# Grease on one side, charge on the other: nanobody variants against shikimate kinase

A binder for this site has to please two kinds of surface at once. One part is a helix with exposed aromatic and greasy side chains, which reward broad, oily contact. The other mixes acids and bases, where a misplaced charge is repelled and a polar group without a partner pays for the water it gives up.

The target is shikimate kinase from Pseudomonas, an enzyme on the pathway to the aromatic amino acids. The binder is a nanobody. Structures and outcomes alike are computed by a prediction model, not measured in a laboratory.

Target, shikimate kinase: MRSSRIGIDGKDGAGKSTLARELSKALGLPCISLDSFLKKNLDEYVEQIDYPKLKTTLVNLNSYVVEGVCLHQVLQRIQLTTTANIYIRRVQHGIWSDENTLNIADPVEVILARERELANWFSTCPVTNLGLVEEVIRYHAEFRPHEHADVTFSVPVH

Starting nanobody: QVQLVESGGGLVQAGGSLRLSCAASGRTFDIKIVGWFRQAPGKEREFVAAINVSSGKTYYADSVKGRFTISRDNAKNTVYLQMNSLKPEDTAVYYCAARLRESSGGYAFDFDYWGQGTQVTVSS

Structure prediction before any mutation:
């Protein structure tokens, strides 16, 4: 009578919610999006999560598919773990589209400095805050979800 | 929907020059930025250069500054990469990519459409 707690992790916009809904339907499990637990519309995604509500929901369900950005950082805050992890990524010609940004081999501050420089270069307004982009990059540097997943699910880009 | 087709690749001796073309078709009005990337065998894909197709503003990777020039011909919906003073380490498959005005990503290298690539080989 073991619970099934399937986590779907990946960059914002990678297709996590679509995969989560399909897997939820196939397995007969509830589908939970971390985005549904945001309290405020601030740049700090992880700090906006309603942790008491999220924890109560996940504990009461016991088995589920849960998806979101910074997934394991969020779950760590409420001392919950997944039983299986899927990392979804976008690929082009078999190559991970976000490798240069998310497969961090350099100090994370070097990656963030490059990201800020390019964001300002191509923006019509000064970019003072990377927001979720910074959170996702720092998350990958610390948690390395793309390396620790049980399954990597690759979605082709156009 | 946007389609990108690269051309102009080939074999060239070190010190030589090539010009790559990236021809766009489809909903080309939606394109804001065109970029060039390259990938050598066994290496990560590397950013090379980008241009804002409306303003003409350009950006170059340090490894190619002074040797490569990105430009556009909006009447032909084509972006060019002029590659001068080529070195063996410039050998790679070169890809062009397009970022739309309404791109959903906030990441600098989040490009919405990619070409099939063109091979550039620089012999010593």
């Amino acid at each position: 009578m073991r619970s099934s707690r399937i986590g779907i992790d990946g960059k914002d916009g990678a297709g996590k919610s679509t995969l989560a809904r399909e897997l939820s339907k196939a397995l007969g499990l509830p589908c939970i999006s971390l985005d549904s637990f945001l309290k405020k519309n601030l740049d700090e995604y992880v700090e906006q999560i309603d942790y008491p509500k999220l924890k109560t929901t996940l504990v009461n369900l016991n088995s589920y598919v849960v998806e979101g950005v910074c997934l394991h950082q969020v779950l760590q805050r409420i001392q919950l773990t997944t039983t299986a992890n899927i990392y979804i990524r976008r690929v082009q010609h078999g190559i991970w589209s976000d490798e240069n940004t998310l497969n961090i081999a350099d100090p994370v501050e070097v990656i963030l400095a490059r990201e800020r420089e390019l964001a300002n270069w191509f923006s019509t307004c000064p970019v003072t805050n990377l927001g979720l982009v910074e959170e996702v990059i720092r998350y990958h540097a610390e948690f390395r979800p793309h390396e620790h997943a049980d399954v990597t699910f690759s979605v082709p880009v156009h | 929907q946007v389609q990108l087709v690269e051309s102009g690749g080939g074999l060239v001796q070190a010190g030589g020059s090539l010009r790559l073309s990236c021809a766009a078709s489809g909903r080309t009005f939606d394109i804001k930025i065109v970029g060039w990337f390259r990938q050598a065998p066994g290496k990560e894909r590397e950013f090379v250069a980008a241009i804002n197709v409306s303003s003409g503003k350009t950006y170059y990777a340090d490894s190619v500054k002074g040797r490569f020039t990105i430009s556009r011909d909006n009447a032909k919906n084509t972006v060019y990469l002029q590659m001068n003073s080529l070195k063996p380490e410039d050998t790679a498959v070169y890809y062009c990519a397009a970022r739309l005005r309404e791109s959903s990503g906030g990441y600098a290298f989040d490009f919405d459409y990619w070409g099939q690539g063109t091979q550039v080989t620089v012999s010593s």

Numbering runs straight along each chain, not by an antibody scheme. On the target, L118, W121 and F122 form the greasy part, while K11, D12, R90, D98 and E99 supply much of the charge. Each variant is compared with the reference, meaning the best design so far, and replaces it only if it ranks higher.

## K to D at 32, R to E at 101, S to R at 104, D to S at 110

What if CDR3 gives up an acid that has both friends and a rival nearby? The starting nanobody's D110 forms salt bridges with the target's K11 and R90, but sits close to the like charge of D98. The variant carries D to S at position 110, plus K to D at position 32 in CDR1, where K only grazes the target's F122. R to E at position 101 and S to R at position 104, both in CDR3, replace residues without lasting contacts.

Result: The variant comes out ahead in the prediction and becomes the reference. S110 now hydrogen-bonds to the target's D98 and T101, and the binder's framework R45 gains a salt bridge with E99. A small polar group probably suits D98 better than another acid, though four mutations arrive together and none can claim the credit.

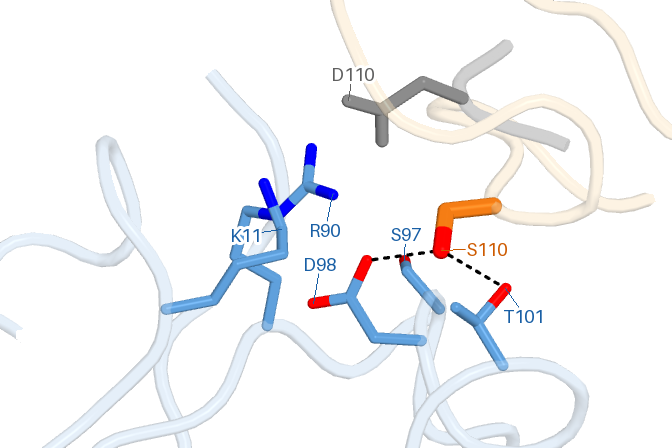
Close-up of D to S at position 110, with the old side chain in gray, the new one in orange and the target's K11, R90, S97, D98 and T101 in blue. Only one of the repeated predictions is pictured each time, with dashes for its possible hydrogen bonds; the text goes by what most predictions agree on, which may be fewer bonds.

## I to Y at 51, Y to R at 59, F to P at 111

Can a positive charge replace an aromatic ring beside an acid? In CDR2, the binder's Y59 hydrogen-bonds to the target's E117 and lies against E117, L118, W121 and F122. The variant makes Y to R at position 59. It also has I to Y at position 51 in CDR2, where I brushes F122, and F to P at position 111 in CDR3, where F makes a backbone hydrogen bond to S97.

Result: The variant ranks lower, and the reference stays. R59 does form a salt bridge with E117 and still covers the same four residues, while Y51 only skims F122. But P111 loses the bond to S97, and Y107 and F109 lose contacts with D12, R114 and L118. These CDR3 losses may outweigh the new salt bridge.

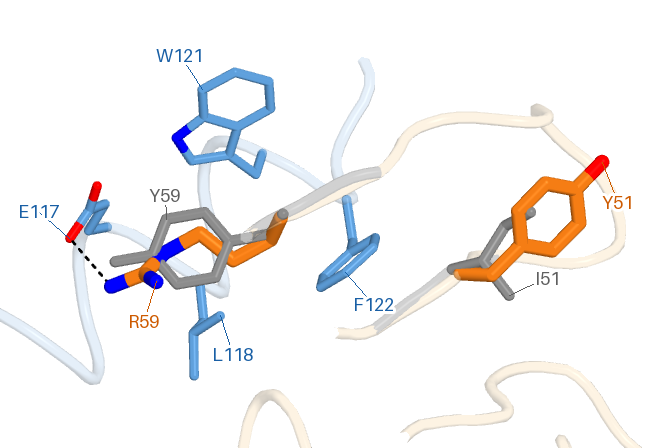
Close-up of Y to R at position 59 and I to Y at position 51, with the target's E117, L118, W121 and F122.

## I to Y at 33, Y to L at 107, F to R at 109

How much do two CDR3 aromatics matter? The binder's Y107 nestles among the target's K11, D12, T101, V133 and V136 and hydrogen-bonds to D12. F109 rests on R114 and L118, with a backbone hydrogen bond to E115. The variant has Y to L at position 107, F to R at position 109 and, in CDR1, I to Y at position 33, where I touches F122.

Result: The variant ranks far lower, so the reference is unchanged. The model finds no settled placement, so no new contacts can be read. One likely cost is R109's positive charge, brought near the target's own R114.

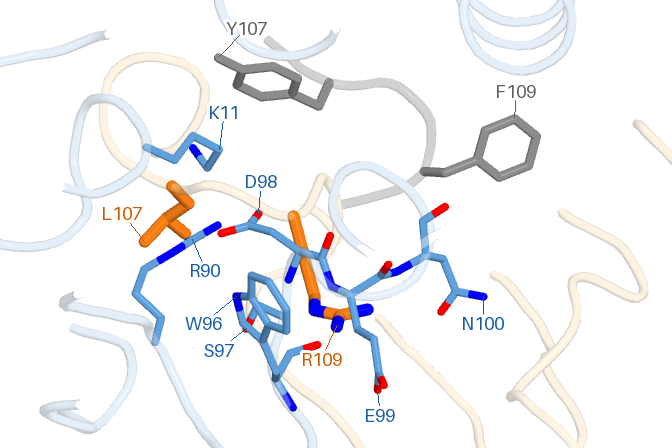
Close-up of Y to L at position 107 and F to R at position 109, with the variant laid onto the earlier design's pose beside the target's K11, R90, W96, S97, D98, E99 and N100.

## I to L at 33, N to D at 52, Y to R at 107, F to Y at 109

Does a gentler swap at 109 sit well with a charge at 107? The variant combines F to Y at position 109 with Y to R at position 107, I to L at position 33 and N to D at position 52. The old residues at 33, 107 and 109 have the contacts just described; N52, in CDR2, rests against the target's F122.

Result: The variant is predicted to bind far more weakly, and the reference holds. Again there is no reliable placement to inspect. R107 would bring a positive charge close to the target's K11, a plausible penalty, but the four mutations cannot be separated.

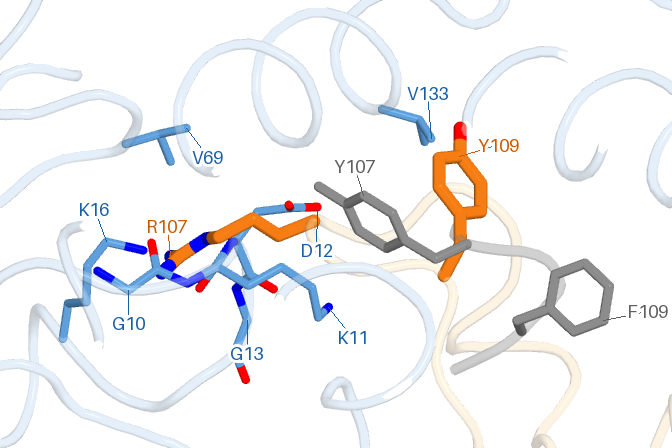
Close-up of F to Y at position 109 and Y to R at position 107, with the variant laid onto the earlier design's pose beside the target's G10, K11, D12, G13, K16, V69 and V133.

## Y to D at 107, A to Y at 108, F to R at 109

What about an acid at 107 and a large residue next door? Alongside Y to D at position 107 and F to R at position 109, this variant has A to Y at position 108. The small A108 in CDR3 touches the target's L118 and makes a backbone hydrogen bond to E115.

Result: By the score the variant is far inferior, and it is not carried forward. Its position on the target is unresolved. D107 would place an acid near the target's D12, so repulsion is a reasonable suspect, with the bulk of Y108 another.

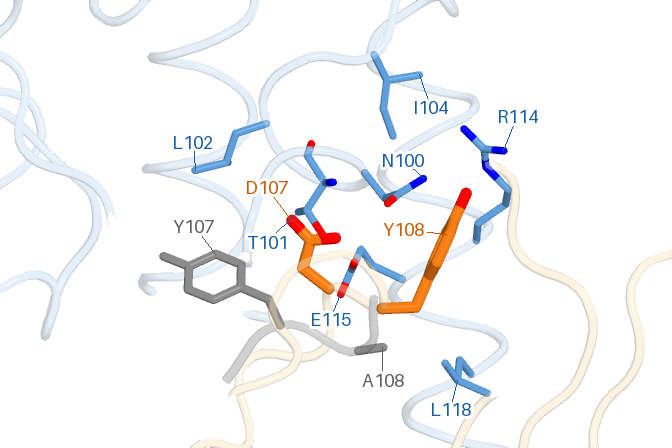
Close-up of Y to D at position 107 and A to Y at position 108, with the variant laid onto the earlier design's pose beside the target's N100, T101, L102, I104, R114, E115 and L118.

## I to V at 51, Y to K at 59, S to N at 110, F to G at 111

Will lysine serve at 59? The variant has Y to K at position 59, giving up the ring that covers the target's W121 and F122 and bonds to E117. It adds I to V at position 51, which only grazes F122, S to N at position 110, whose S bonds to D98 and T101, and F to G at position 111, whose backbone bonds to S97.

Result: The predicted effect is strongly negative, leaving the reference in place. No trustworthy contacts emerge. Lysine could suit the acidic E117, yet it lacks an aromatic ring for W121 and F122, which may be part of the loss.

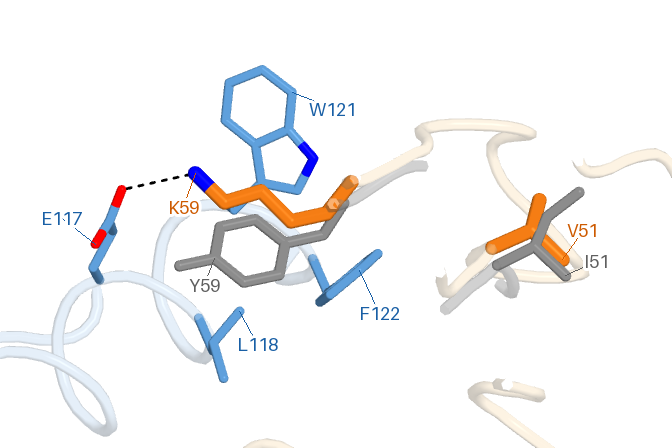
Close-up of Y to K at position 59 and I to V at position 51, with the target's E117, L118, W121 and F122.

## V to M at 34, F to Y at 109

What does one hydroxyl add at 109? The variant has F to Y at position 109, where F lies against the target's R114 and L118 and makes a backbone bond to E115. It also has V to M at position 34 in CDR1, away from the target.

Result: This variant ranks higher and becomes the new reference. Y109 keeps R114 and L118 and now rests on E115 too, though the backbone bond there is gone. M34 still touches nothing. Elsewhere, the binder's E44 reaches I104 and the backbone of A105, and K57 settles on W121. Tyrosine keeps the ring and adds polarity, which probably suits this mixed spot, but M34 shares in the result.

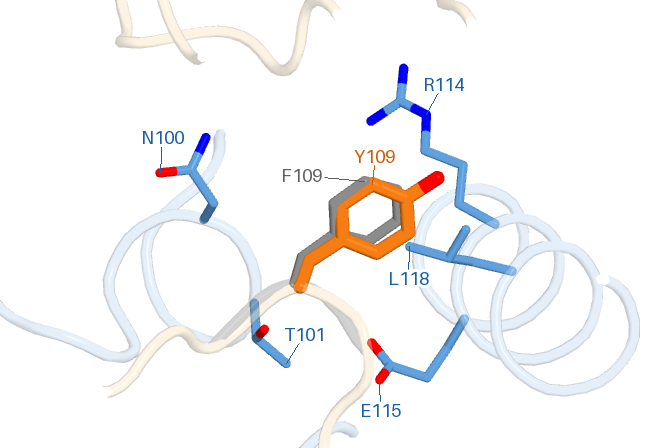
Close-up of F to Y at position 109, with the target's N100, T101, R114, E115 and L118.

## Y to L at 59, L to Q at 100, A to V at 108

Is grease alone enough at 59? Here Y to L at position 59 removes the side chain that bonds to the target's E117. A to V at position 108 enlarges the residue that touches L118 and bonds through its backbone to E115. L to Q at position 100, in CDR3, changes a residue with no lasting contact.

Result: The variant falls far behind in the prediction, and the reference stands. L59 still covers L118, W121 and F122 but loses E117. V108 merely skims E115, and the framework residues E44 and R45 lose contacts as well. Leucine cannot hydrogen-bond through its side chain, which probably contributes.

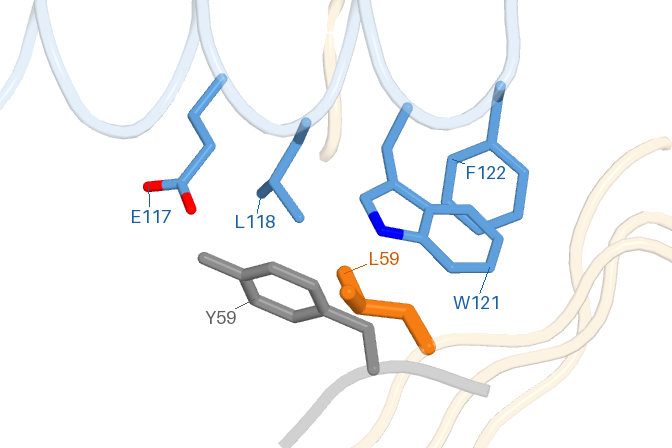
Close-up of Y to L at position 59, with the target's E117, L118, W121 and F122.

## T to S at 58, E to S at 102, S to D at 103

Can changes that hardly meet the target shift the prediction? The binder's T58, in CDR2, makes a backbone hydrogen bond to the target's W121. The variant has T to S at position 58, plus E to S at position 102 and S to D at position 103, both in CDR3 and free of lasting contacts.

Result: The variant is predicted to bind more tightly and takes over as the reference. S58 keeps the bond to W121, and positions 102 and 103 still touch nothing. S110 gains a backbone bond to T101, while E44 loses I104. These small shifts do not clearly explain the gain.

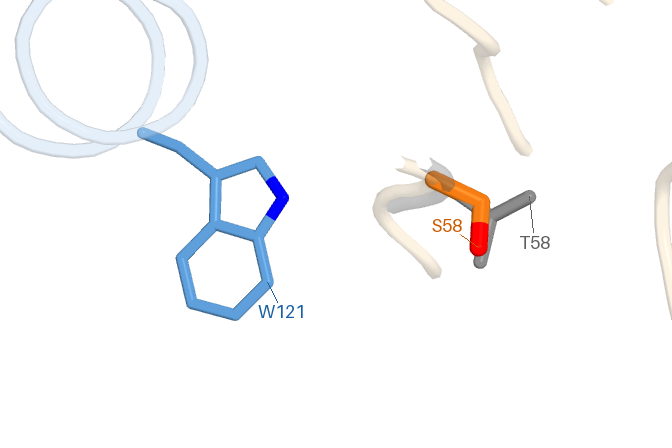
Close-up of T to S at position 58, with the target's W121.

## K to R at 57, Y to F at 107

Does Y107 need its hydroxyl? The variant has Y to F at position 107, keeping the ring but not the group that can bond to the target's D12. With it comes K to R at position 57 in CDR2, where K lies on W121 and hydrogen-bonds to its backbone.

Result: The variant ranks far lower and is set aside. F107 stays well buried, even reaching D98, L102, E115 and I137, but loses D12. R57 stays on W121 without the hydrogen bond. A new salt bridge from the binder's D112 to R90 does not rescue the prediction. The missing polar contacts are the likely cause, shared between two positions.

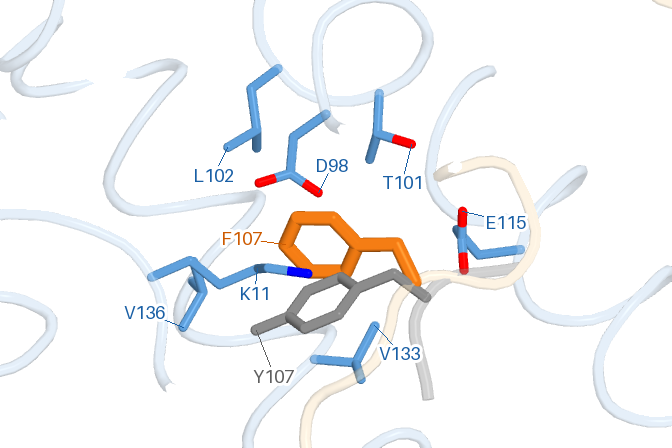
Close-up of Y to F at position 107, with the target's K11, D98, T101, L102, E115, V133 and V136.

## N to R at 52, Y to V at 59

Can a longer side chain at 52 make up for a smaller one at 59? N52 rests on the target's F122, and the variant has N to R at position 52. Y to V at position 59 trims the residue that covers E117, L118, W121 and F122.

Result: The variant comes out behind, so the reference remains. R52 stays on F122 and gains a hydrogen bond to its backbone, and D112 forms a salt bridge with R90. V59, however, keeps only L118 and W121, and S110 loses its backbone bond to T101. Valine is small and nonpolar, so the lost contacts at 59 probably weigh more.

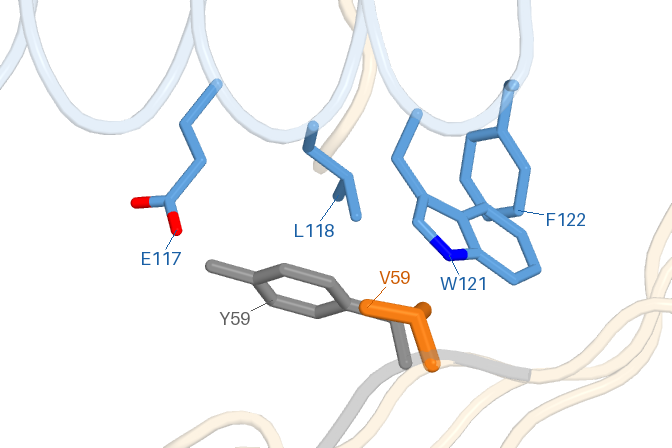
Close-up of Y to V at position 59, with the target's E117, L118, W121 and F122.

## N to D at 52, R to L at 104, Y to R at 107

Does arginine at 107 fare differently in this reference? The variant has Y to R at position 107, replacing the ring that sits by the target's K11 and bonds to D12. It also has N to D at position 52, beside F122, and R to L at position 104, which has no lasting contact.

Result: The variant is far inferior by the score, and the reference is kept. The model cannot place it with confidence. Like charge between R107 and K11 remains a fair inference, though D52 may also contribute.

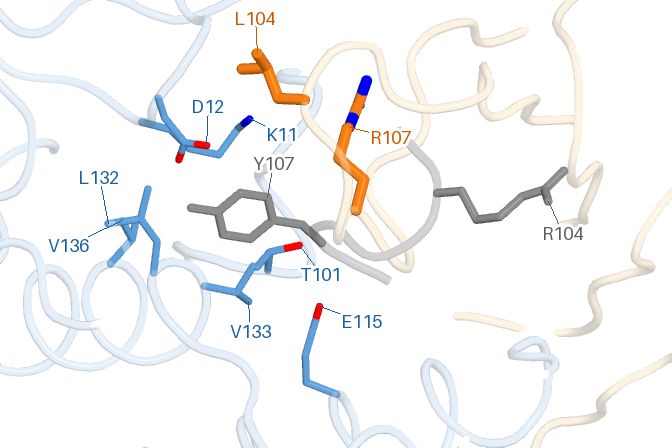
Close-up of Y to R at position 107 and R to L at position 104, with the variant laid onto the earlier design's pose beside the target's K11, D12, T101, E115, L132, V133 and V136.

## Y to L at 59, Y to S at 107, Y to W at 109, S to F at 110

What if four contact residues change at once? Y to L at position 59 and Y to S at position 107 replace rings that bond to the target's E117 and D12. Y to W at position 109 alters a residue resting on N100, R114 and L118. S to F at position 110 replaces one that bonds to D98 and T101.

Result: The predicted effect is heavily negative, and nothing is carried forward. No dependable interface appears. F110 would set a greasy ring beside the acidic D98, one probable problem among several.

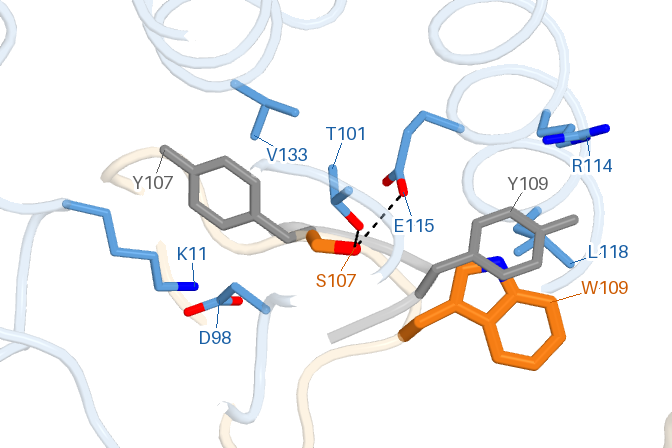
Close-up of Y to S at position 107 and Y to W at position 109, with the target's K11, D98, T101, R114, E115, L118 and V133.

## S to T at 58, Y to L at 113

What does Y113 contribute at the edge of CDR3? It lies against the target's V157 and H158 and hydrogen-bonds to the backbone of H158. The variant has Y to L at position 113, along with S to T at position 58, whose backbone bonds to W121.

Result: The variant is predicted to bind far more weakly, and the reference stays put. T58 keeps its bond, but L113 only skims Q92 and V157. Y109 swaps its contact with N100 for a backbone bond to E115, and S110 loses its backbone bond to T101. Leucine's inability to replace tyrosine's hydrogen bond is a likely factor.

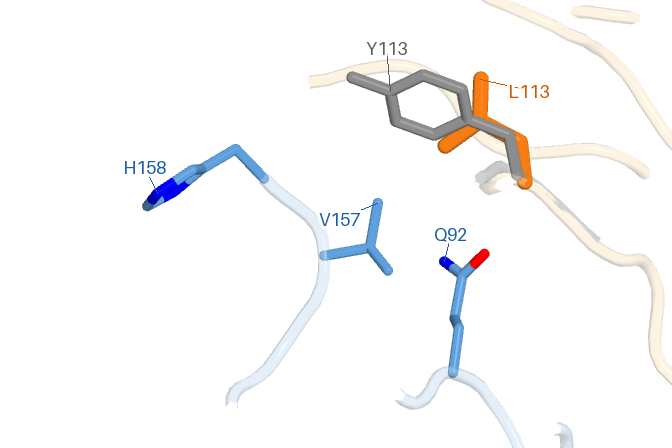
Close-up of Y to L at position 113, with the target's Q92, V157 and H158.

## S to R at 58, G to N at 106, F to P at 111, Y to L at 113

Does leucine at 113 do better in other company? The variant has Y to L at position 113 and F to P at position 111, where F shares a backbone-to-backbone hydrogen bond with the target's S97. S to R at position 58 changes the residue bonded to W121, and G to N at position 106 one that grazes E115 and V133.

Result: The variant ranks far below the reference, which is retained. Its pose is too uncertain to interpret. L113 again lacks the polar group that reaches H158, but three other mutations cloud the cause.

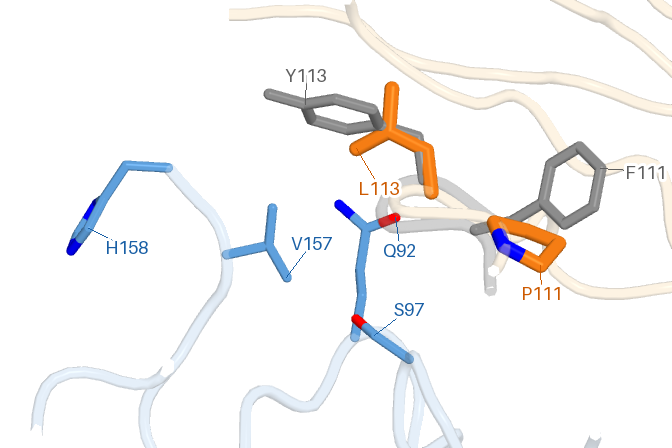
Close-up of Y to L at position 113 and F to P at position 111, with the variant laid onto the earlier design's pose beside the target's Q92, S97, V157 and H158.

## A to D at 50, G to Q at 106, A to P at 108, Y to L at 109

Can the greasy side take an acid? The binder's A50, in CDR2, touches the target's F122, and the variant has A to D at position 50. It also has G to Q at position 106, near E115 and V133, A to P at position 108, where A bonds to E115 and touches L118, and Y to L at position 109, where Y covers N100, R114 and L118.

Result: The variant comes out far behind, with no change to the reference. No clear binding position is predicted. A charge against F122 is a poor chemical match and may be one cause.

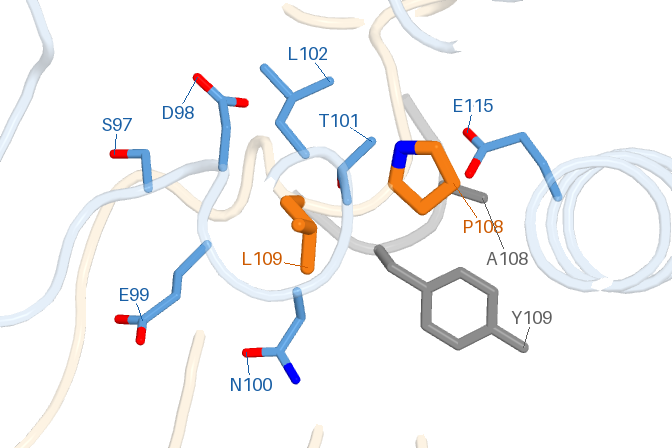
Close-up of Y to L at position 109 and A to P at position 108, with the variant laid onto the earlier design's pose beside the target's S97, D98, E99, N100, T101, L102 and E115.

## I to L at 33, Y to Q at 59, Y to S at 107, S to T at 110

Can smaller polar groups stand in for two tyrosines? The variant has Y to Q at position 59 and Y to S at position 107, replacing the partners of the target's E117 and D12. I to L at position 33 changes a neighbour of F122, and S to T at position 110 the partner of D98 and T101.

Result: The variant is far inferior by the score, and the reference survives. L33 still rests on F122, but Q59 keeps only W121, S107 bonds to E115 instead of D12, and T110 keeps D98 but not T101. A new salt bridge from the binder's R104 to D12 is not enough. The lost aromatic surface probably matters most.

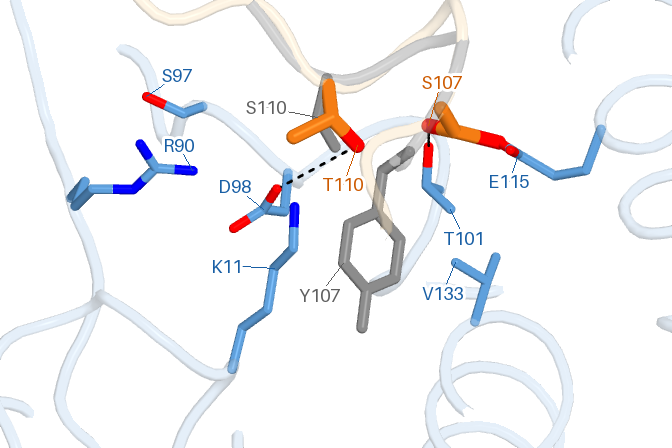
Close-up of Y to S at position 107 and S to T at position 110, with the target's K11, R90, S97, D98, T101, E115 and V133.

## G to R at 105, F to Q at 111

How tolerant is CDR3 away from its main contacts? G105 has no lasting contact, and F111 meets the target's S97 through a backbone-to-backbone hydrogen bond. The variant has G to R at position 105 and F to Q at position 111.

Result: The variant ranks far lower, and the reference is untouched. No settled placement is found, and the old contacts do not explain why. The size and charge of R105 may disturb the loop, but that is only a guess.

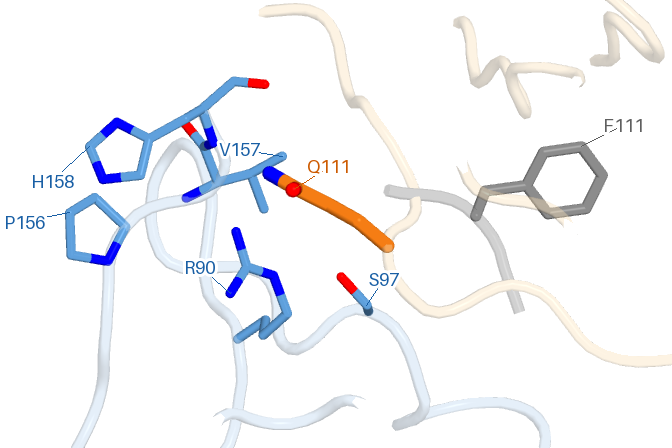
Close-up of F to Q at position 111, with the variant laid onto the earlier design's pose beside the target's R90, S97, P156, V157 and H158.

## The best design

The series ends with the reference set by T to S at position 58, E to S at 102 and S to D at 103. It also carries the mutations at 32, 34, 101, 104, 109 and 110, and it ranks far higher than the starting nanobody in the prediction.

Final nanobody: QVQLVESGGGLVQAGGSLRLSCAASGRTFDIDIMGWFRQAPGKEREFVAAINVSSGKSYYADSVKGRFTISRDNAKNTVYLQMNSLKPEDTAVYYCAARLESDRGGYAYSFDYWGQGTQVTVSS

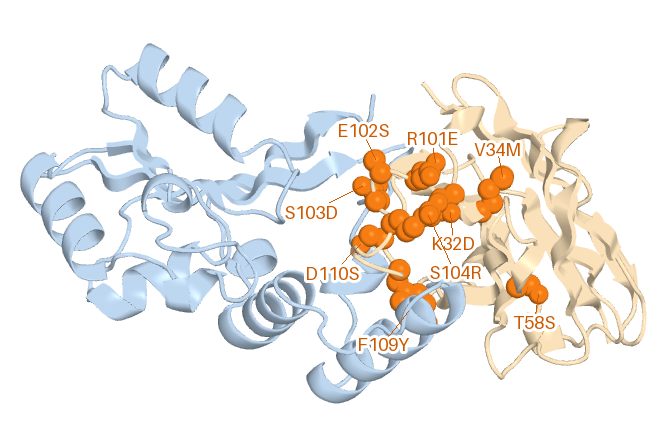
The whole final complex, with the target in pale blue, the binder in pale orange and the side chains that differ from the start as orange spheres.

## What this target wants from a binder

The predictions favor tyrosines that pair a ring with a hydrogen bond. At 59, Y covers the target's L118, W121 and F122 while bonding to E117; R, K, L, V and Q all rank lower there, always alongside other mutations. At 107, Y fits between K11, D12 and the valines V133 and V136. L, R, D, S and even F fall far behind, so both the ring and the bond to D12 seem worth keeping. At 113, Y reaches H158, and L does poorly twice.

Position 109 favors an aromatic residue near R114 and L118. Y appears in a winning pair, but also in a losing group, and W, L and R appear only in losing ones. At 110, a small polar S beside D98 and T101 looks better than the original acid, while N, T and F all come in variants that rank far lower.

Around F122, the predictions favor keeping I33, A50 and N52, and avoiding an acid at 50 or 52. K57 and the backbone at 58 both hold W121. A small A at 108 and F at 111 are also best left alone, although the reason at 111 is unclear.

Above all, avoid placing like charges beside K11, D12 or R114, and avoid trading a tyrosine's ring for a charge alone. Most mutations were tried in groups, so these remain leanings of a model, not proven rules.